# A helical minibinder against a BclA C-terminal domain

A lone leucine, set in a loop of otherwise small or polar residues, marks the site studied here on the BclA C-terminal domain-containing protein of Anaerobacillus alkalilacustris. The binder is an 80-residue miniprotein. All structures and outcomes are computed by a prediction model, not measured, and real binding may differ.

Target sequence: MKGTLDCEFAYIYNESALTVPVESDVTFDTNGITTAGITHTPGIAEISIAEAGHYNISFSVSGVETNQFALFLNGVEVSGTVYGSGAGTQQNNGQAIIAIAAGDILTLRNHSSAAAVTLQTLAGGTQTNVNTSILIEKLT

Starting binder sequence: SGFTLSELLKLAKEDLSVIKDTYKSDIKTLKKKGKLSKKKRKKIRKRYRKNLKKQIKDIRKAAKEYNSSKIEELIESFLR

The predicted pose of the binder on its target:
């Protein structure tokens, strides 16, 4: 029962205009709904996960340029999480179930792209848009 | 939209600035690697201008209901 009844989740996103250089992490300016075991300070890249477990993680990147993004734990690439957008302004969506150790630091990185990636606030419409987001849910 | 003119100007400036920052970042990266040729500089500049034009289109769409020269003045400052 331990771990399966501890509901840990977070919605963390960025609405600010941002340039993400290759091999740099996305910074997130906003915390949506989060639980106590998943913490993040608005404006930084690092997401701290207190409890070990298997997590369902989804991310979305609205980048202007072609790109590749991946999940990193403690600065190390998580296998099977490199997702690409092969055309400009094409949405990059990724998801994975990953094992996380207690106290791990999760980041979303502009990884192996040909160039820096631009994240915008007024893409395609008349309201500010979320340009990057990450959804985190503990499964077990 | 629900923006004041001041809010829209701030957001528009930020969006235009990051496209310019991306361009500068790409040039800097190739210079560091010793790989910035005349051809690659042209390609990066062309991509920058394409992205800038697209962002200006989005800004004009967002600014449609405002009757102010300030948006166009901002845009002009980035087209030089």
């Amino acid at each position: 029962m331990k771990g399966t009844l501890d509901c840990e989740f977070a919605y963390i996103y960025n609405e600010s205009a941002l340039t993400v250089p290759v091999e740099s992490d996305v910074t997130f300016d906003t915390n949506g709904i989060t639980t106590a075991g998943i913490t993040h300070t608005p404006g930084i890249a690092e997401i701290s996960i207190a409890e070990a477990g298997h997590y369902n993680i989804s991310f979305s990147v609205s980048g202007v340029e072609t790109n590749q993004f991946a999940l990193f734990l403690n600065g190390v690439e998580v296998s099977g999480t490199v997702y690409g957008s092969g055309a400009g302004t094409q949405q990059n969506n990724g998801q994975a179930i990953i094992a996380i150790a207690a106290g791990d630091i999760l980041t979303l990185r502009n990884h192996s792209s040909a160039a820096a990636v631009t994240l915008q606030t007024l893409a395609g419409g008349t309201q500010t848009n979320v340009n990057t987001s990450i959804l985190i849910e503990k499964l077990t | 939209s629900g923006f004041t003119l001041s809010e829209l100007l701030k957001l528009a400036k930020e969006d235009l600035s990051v496209i310019k920052d991306t361009y500068k970042s790409d040039i800097k990266t190739l210079k560091k690697k010793g790989k910035l040729s005349k051809k690659k500089r042209k390609k990066i500049r062309k991509r920058y201008r394409k992205n800038l034009k697209k962002q200006i289109k989005d800004i004009r769409k967002a600014a449609k209901e405002y009757n102010s020269s300030k948006i166009e003045e901002l845009i002009e400052s980035f087209l030089r």

That leucine, Leu122, lies in the target loop running from Gln120 to Thr128. Binder Phe3 and Leu11 rest against this loop, and Asp15 hydrogen-bonds to it. Further along the binder's first helix, Val18, Thr22 and Asp26 meet target residues 17–19 and 115–118. From the second helix, Gln55 and Asp58 bond to target Gln120 and Gly124. Every mutation is made in the binder and compared with the current lead, initially the starting design.

1. Leu8→Gln gives a poorer predicted binder. Either side chain in this first-helix position only grazes target Leu122, but binder Phe3 loses its packing on that leucine, while Ile19 gains contact with target Thr118. The cost may therefore be indirect.

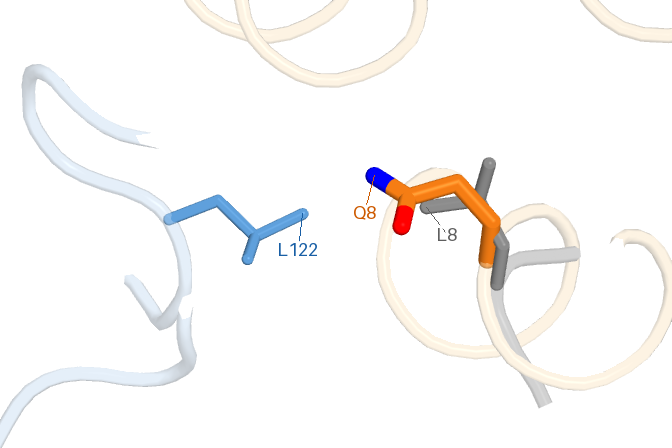
Leu8→Gln near target Leu122, with the old side chain in gray, the new in orange and the target in blue. Throughout, dashed lines are the polar contacts of just the one model drawn; the description keeps to bonds found in a majority of the models.

2. With Ile19→Tyr/Asp21→Gln, predicted affinity is lower. The larger tyrosine reaches target Val64 and Thr118, where isoleucine made only glancing contact with Thr118 and Gln120. Gln21 gives up a faint touch on target Thr19, against which binder Thr22 now packs. The added packing brings no net benefit, and neither mutation can be singled out.

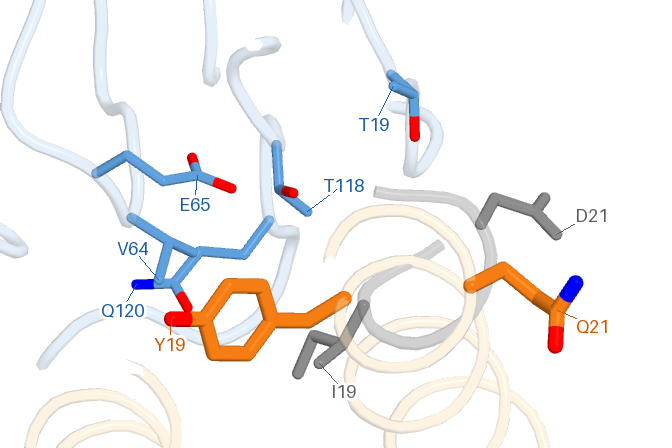
Ile19→Tyr/Asp21→Gln with target Thr19, Val64, Glu65, Thr118 and Gln120.

3. Phe3→Leu leaves the modelled interface about as good as before. In the binder's N-terminal loop, the ring lay against target Leu122, Gln127 and Thr128, whereas leucine merely brushes Leu122 and Thr126. Binder Leu11 gains packing on target Thr121, perhaps compensating. The current lead keeps phenylalanine.

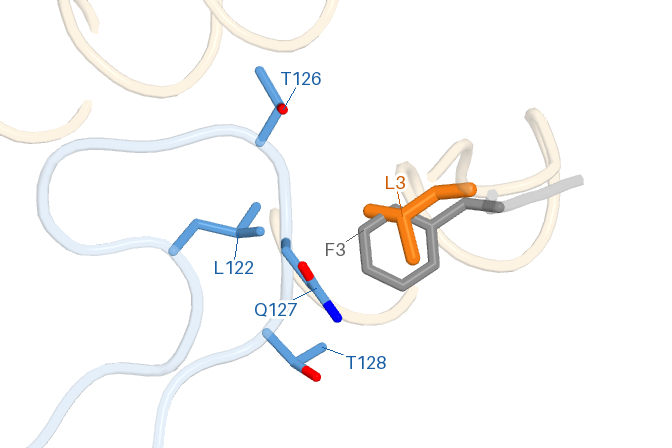
Phe3→Leu with target Leu122, Thr126, Gln127 and Thr128.

4. Val18→Ala/Asp21→Asn yields a better predicted binder and becomes the current lead. Alanine keeps the contact with target Ala17 and the backbone hydrogen bond to Thr19, but sheds valine's packing on Leu18 and Thr118. Asn21, like aspartate, only skims target Thr19. A smaller side chain may seat the helix more comfortably against the strands, or removing a charge may help.

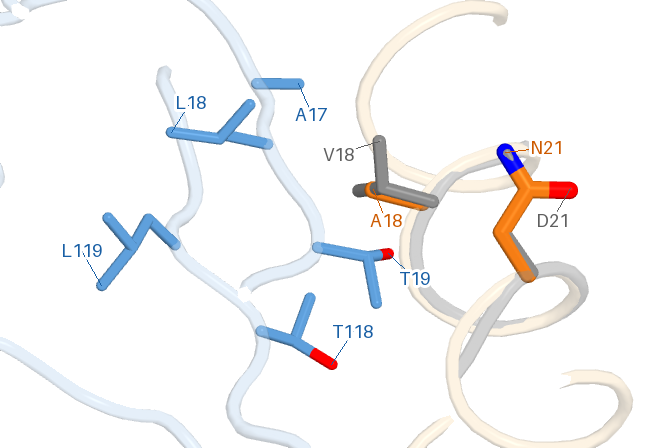
Val18→Ala/Asp21→Asn with target Ala17, Leu18, Thr19, Thr118 and Leu119.

5. Under Phe3→Lys/Asp15→Asn/Asp26→Leu, the modelled interface deteriorates sharply, and the binder can no longer be placed reliably. Phe3 had packed on target Gln127 and Thr128, Asp15 had bonded to the backbone of Thr121 and Leu122, and Asp26 to that of Ala116. Carboxylates are good acceptors for backbone NH groups, so losing both is a plausible cause, although the ring is lost too.

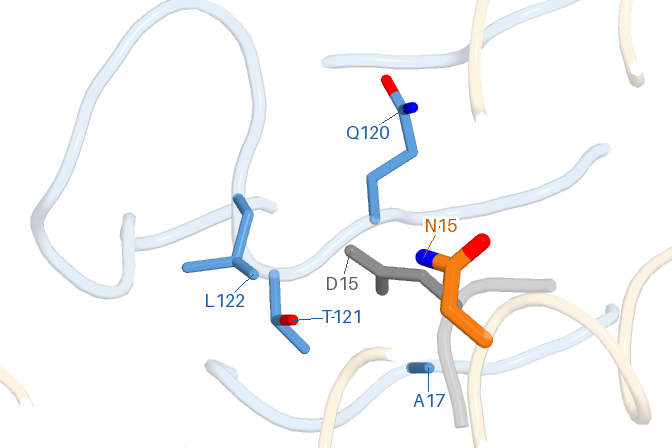
Asp15→Asn, laid onto the earlier design's pose, with target Ala17, Gln120, Thr121 and Leu122.

6. Predicted affinity falls with Leu8→Ile/Ala12→Gly. Isoleucine loses the marginal contact with target Leu122, while glycine stays about as close to it as alanine did. Both replacements favor helices less than the originals, which may matter more than this small change in contact.

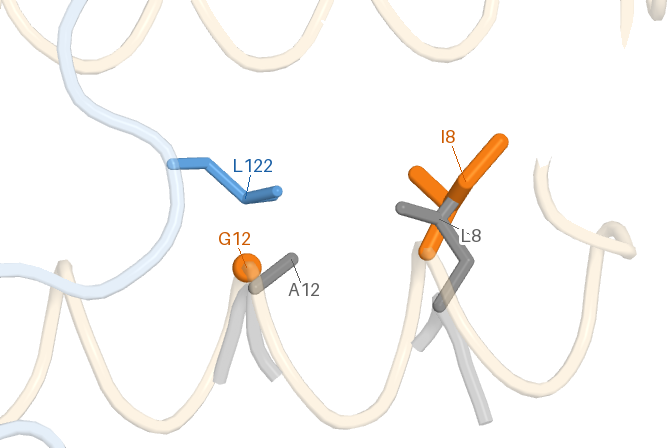
Leu8→Ile/Ala12→Gly beside target Leu122.

7. Ser25→Glu raises predicted affinity and is carried forward. Serine, on the first helix, scarcely reached target Pro21 and Ala116, and glutamate packs against both. No salt bridge appears, so the benefit probably comes from the longer side chain lying across these small nonpolar residues.

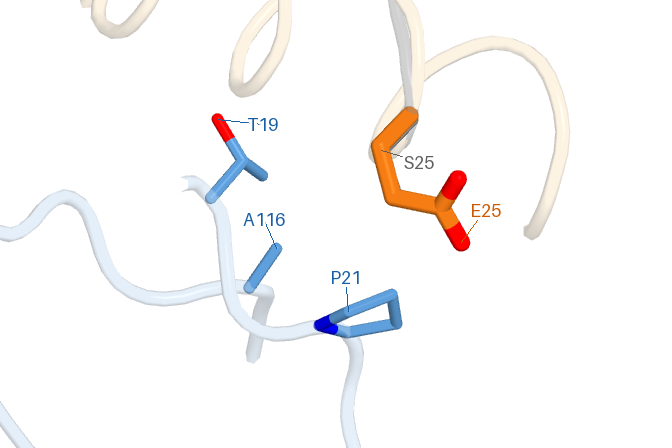
Ser25→Glu with target Thr19, Pro21 and Ala116.

8. Ala12→Val/Arg47→Glu makes little difference to predicted affinity and is not retained. Valine remains at the fringe of target Leu122, and Glu47 drops arginine's faint contact with Ala115. Binder Leu11 and Ala62 gain packing on target Thr121 and Gly125. Against this, Phe3 leaves target Leu122, and hydrogen bonds from Asp15 to the Thr121 side chain and from Asp58 to Gly124 disappear. These shifts may cancel.

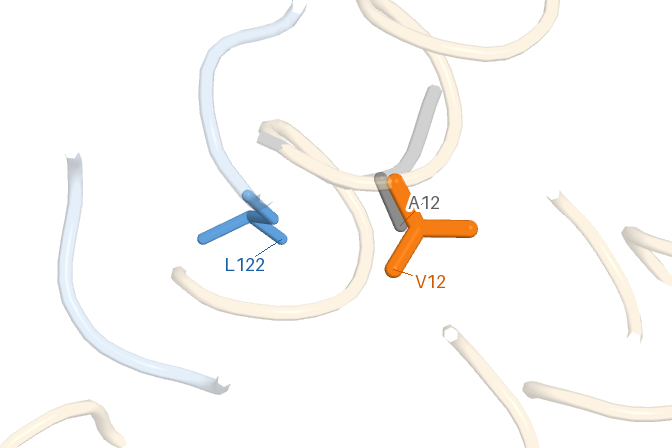
Ala12→Val beside target Leu122.

9. The modelled interface improves with Ile44→Leu/Lys54→Thr/Asp58→Asn, all on the second helix, and this variant becomes the current lead. Position 44 stays clear of the target, and Thr54 relinquishes lysine's contact with Thr89. Asn58 keeps the bond to the target's Gly124 backbone and adds packing on Ala123. Binder Gln55 now bonds to the backbone of target Leu122, and the Asp15 backbone to Gln120. A closer fit to the loop is a likely explanation, though the credit belongs to the set.

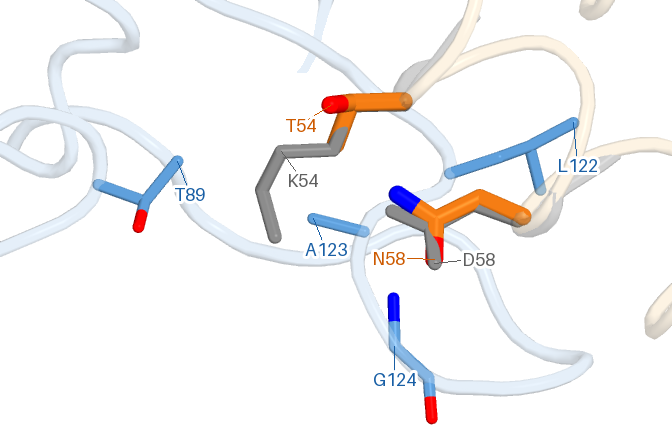
Lys54→Thr/Asp58→Asn with target Thr89, Leu122, Ala123 and Gly124.

10. After Ile27→Val, predicted affinity is essentially unchanged. Neither side chain makes lasting contact with the target, so trimming this first-helix residue has little to disturb at the interface. Isoleucine stays.

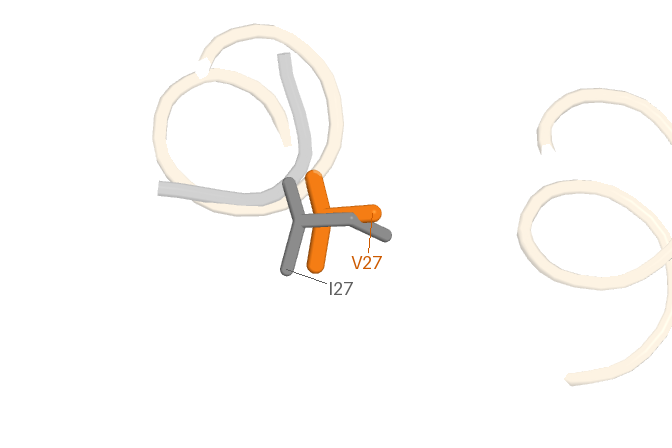
Ile27→Val, with no target residue near enough to be drawn.

11. Asp15→Phe/Glu25→Tyr/Asn58→Thr produces a far poorer predicted binder, with no dependable binding position. The original residues engaged target Gln120–Leu122, Pro21 and Ala116, and Ala123–Gly124, respectively. A phenyl ring cannot replace aspartate's hydrogen bonds and may crowd the loop, but the other mutations could also contribute.

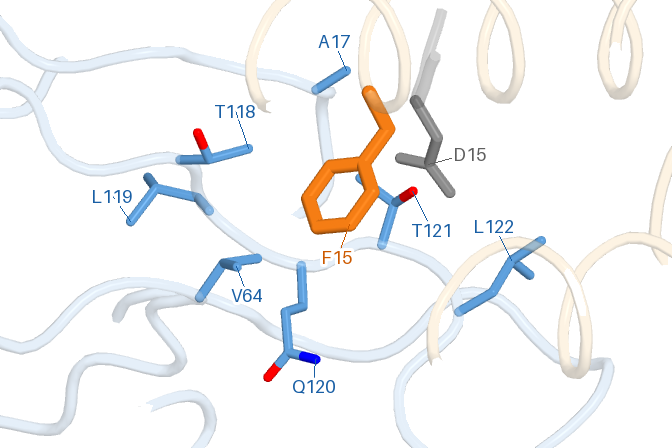
Asp15→Phe with target Ala17, Val64 and Thr118 through Leu122.

12. Ala12→Ile/Glu25→Lys lowers predicted affinity. Isoleucine still only grazes target Leu122, and lysine holds Pro21 but loses Ala116. Binder Leu8, Asp15 and Ala62 gain packing on target Thr126, Leu122 and Gly125, while the bonds from the Asp15 backbone to Gln120 and from Asn58 to Gly124 vanish. The new packing apparently fails to offset the losses.

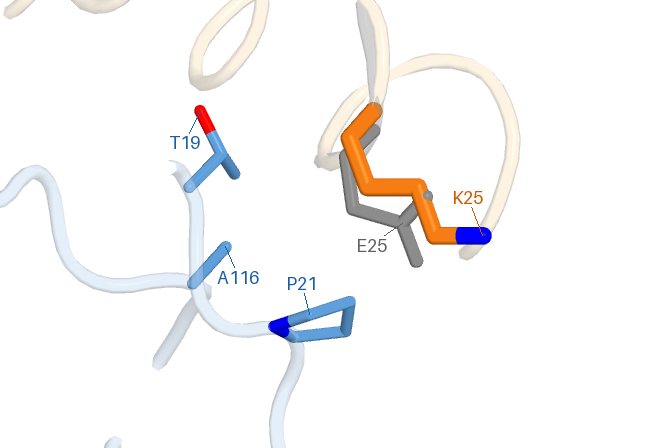
Glu25→Lys with target Thr19, Pro21 and Ala116.

13. The modelled interface deteriorates with Asn58→Glu. Glutamate preserves both the packing on target Ala123 and the backbone bond to Gly124, yet the binder's Asp15 backbone and Ile19 lose their contacts with target Gln120. Accommodating a longer, charged side chain here may displace the first helix.

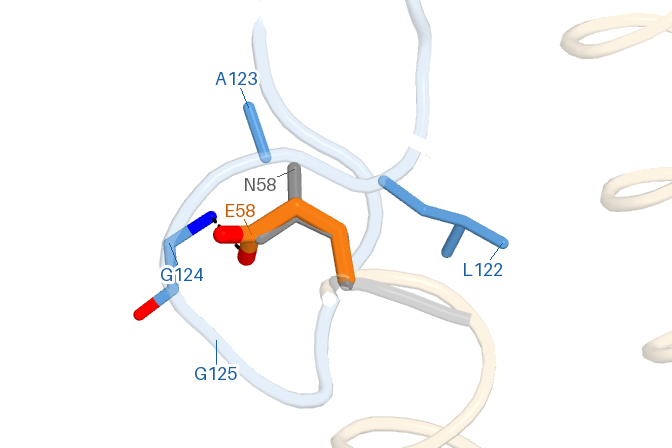
Asn58→Glu with target Leu122, Ala123, Gly124 and Gly125.

14. With Glu14→Phe/Asp15→Val/Glu25→Asp, predicted affinity is much lower, and the model finds no trustworthy arrangement. Glu14 had only brushed target Ala17, while Glu25 lay on Pro21 and Ala116. Valine cannot make aspartate's side-chain bonds to the target's Thr121–Leu122 backbone, so position 15 is again the main suspect, though it is not isolated.

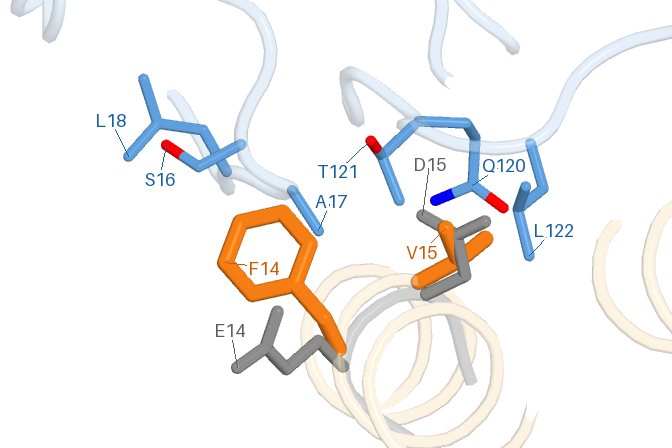
Glu14→Phe/Asp15→Val, laid onto the earlier design's pose, with target Ser16–Leu18 and Gln120–Leu122.

15. Leu8→Lys/Glu14→Asp is neither a better nor a poorer predicted binder, and the current lead stands. Lysine reaches further than leucine, packing on target Leu122 and bonding to the Thr126 backbone, while Asp14 remains peripheral to Ala17. Binder Phe3 loses target Gln127 and Asn58 its bond to Gly124, which may balance the gain.

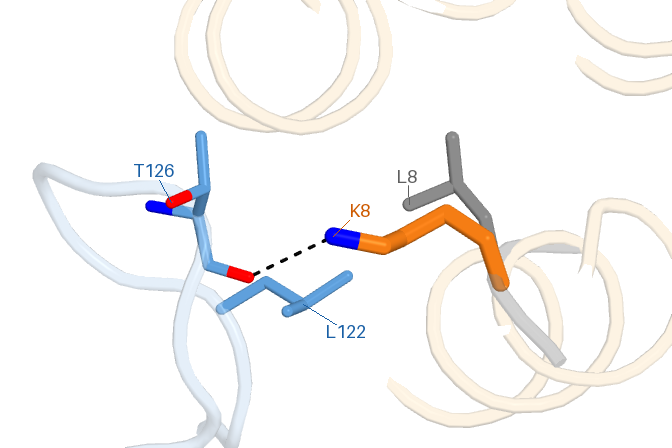
Leu8→Lys with target Leu122 and Thr126.

16. Phe3→Met/Asp15→Glu/Asn51→Lys leads to a large drop in predicted affinity. Methionine retains only target Gln127. Glu15 still packs on target Gln120 and bonds to the Thr121 backbone, but loses the bonds to Leu122 and Gln120 and the packing on Thr121. Lys51 stays on target Val64 and turns a hydrogen bond with Glu65 into a salt bridge. Binder Ile19 and Gln55 also leave target Gln120, and Gln55 loses its bond to Leu122. Although the effects cannot be separated, the pattern suggests that length matters at position 15 even when charge is conserved.

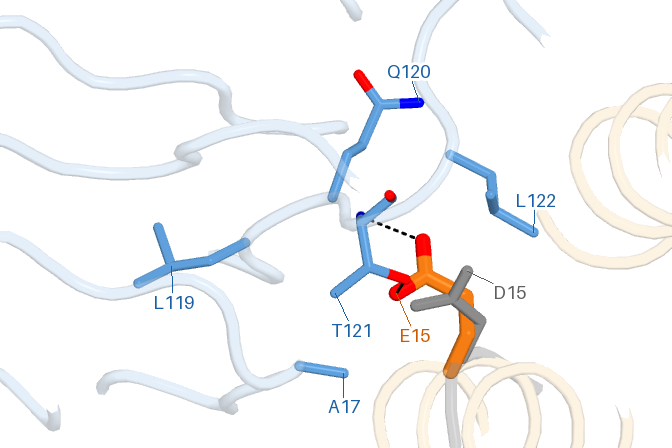
Asp15→Glu with target Ala17 and Leu119 through Leu122.

The best design comes from round 9 and carries Val18→Ala/Asp21→Asn/Ser25→Glu/Ile44→Leu/Lys54→Thr/Asp58→Asn. It is a far better predicted binder than the starting design, and its interface is modelled with confidence.

Final binder sequence: SGFTLSELLKLAKEDLSAIKNTYKEDIKTLKKKGKLSKKKRKKLRKRYRKNLKTQIKNIRKAAKEYNSSKIEELIESFLR

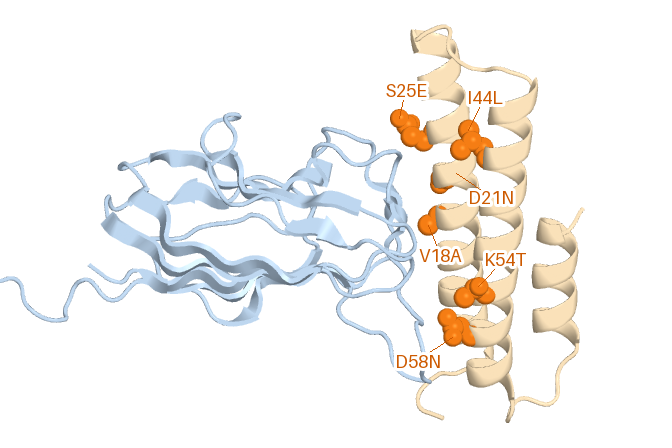
The final complex, with the target in pale blue, the binder in pale orange and side chains that differ from the start as orange spheres.

The predictions favor a binder that meets the backbone of the target's Gln120–Gly124 stretch with well-placed polar groups: aspartate at binder position 15, glutamine at 55 and asparagine at 58. Every variant lacking Asp15 is a far poorer predicted binder, although each carries other mutations. Binder Phe3 and Leu11 provide nonpolar cover for target Leu122 and Thr128, with leucine tolerated at position 3.

Along the first helix, the favored pattern is a small residue at 18 together with asparagine at 21, and glutamate at 25 spanning target Pro21 and Ala116. Binder Thr22 bonds to target Thr19 and Thr118, Asp26 to the Ala116 backbone, and Asn51, from the second helix, to Glu65, though none is tested alone. The predictions argue against replacing Asp15, placing glutamine at 8 or glutamate at 58, and gaining peripheral packing at the expense of hydrogen bonds to the target loop.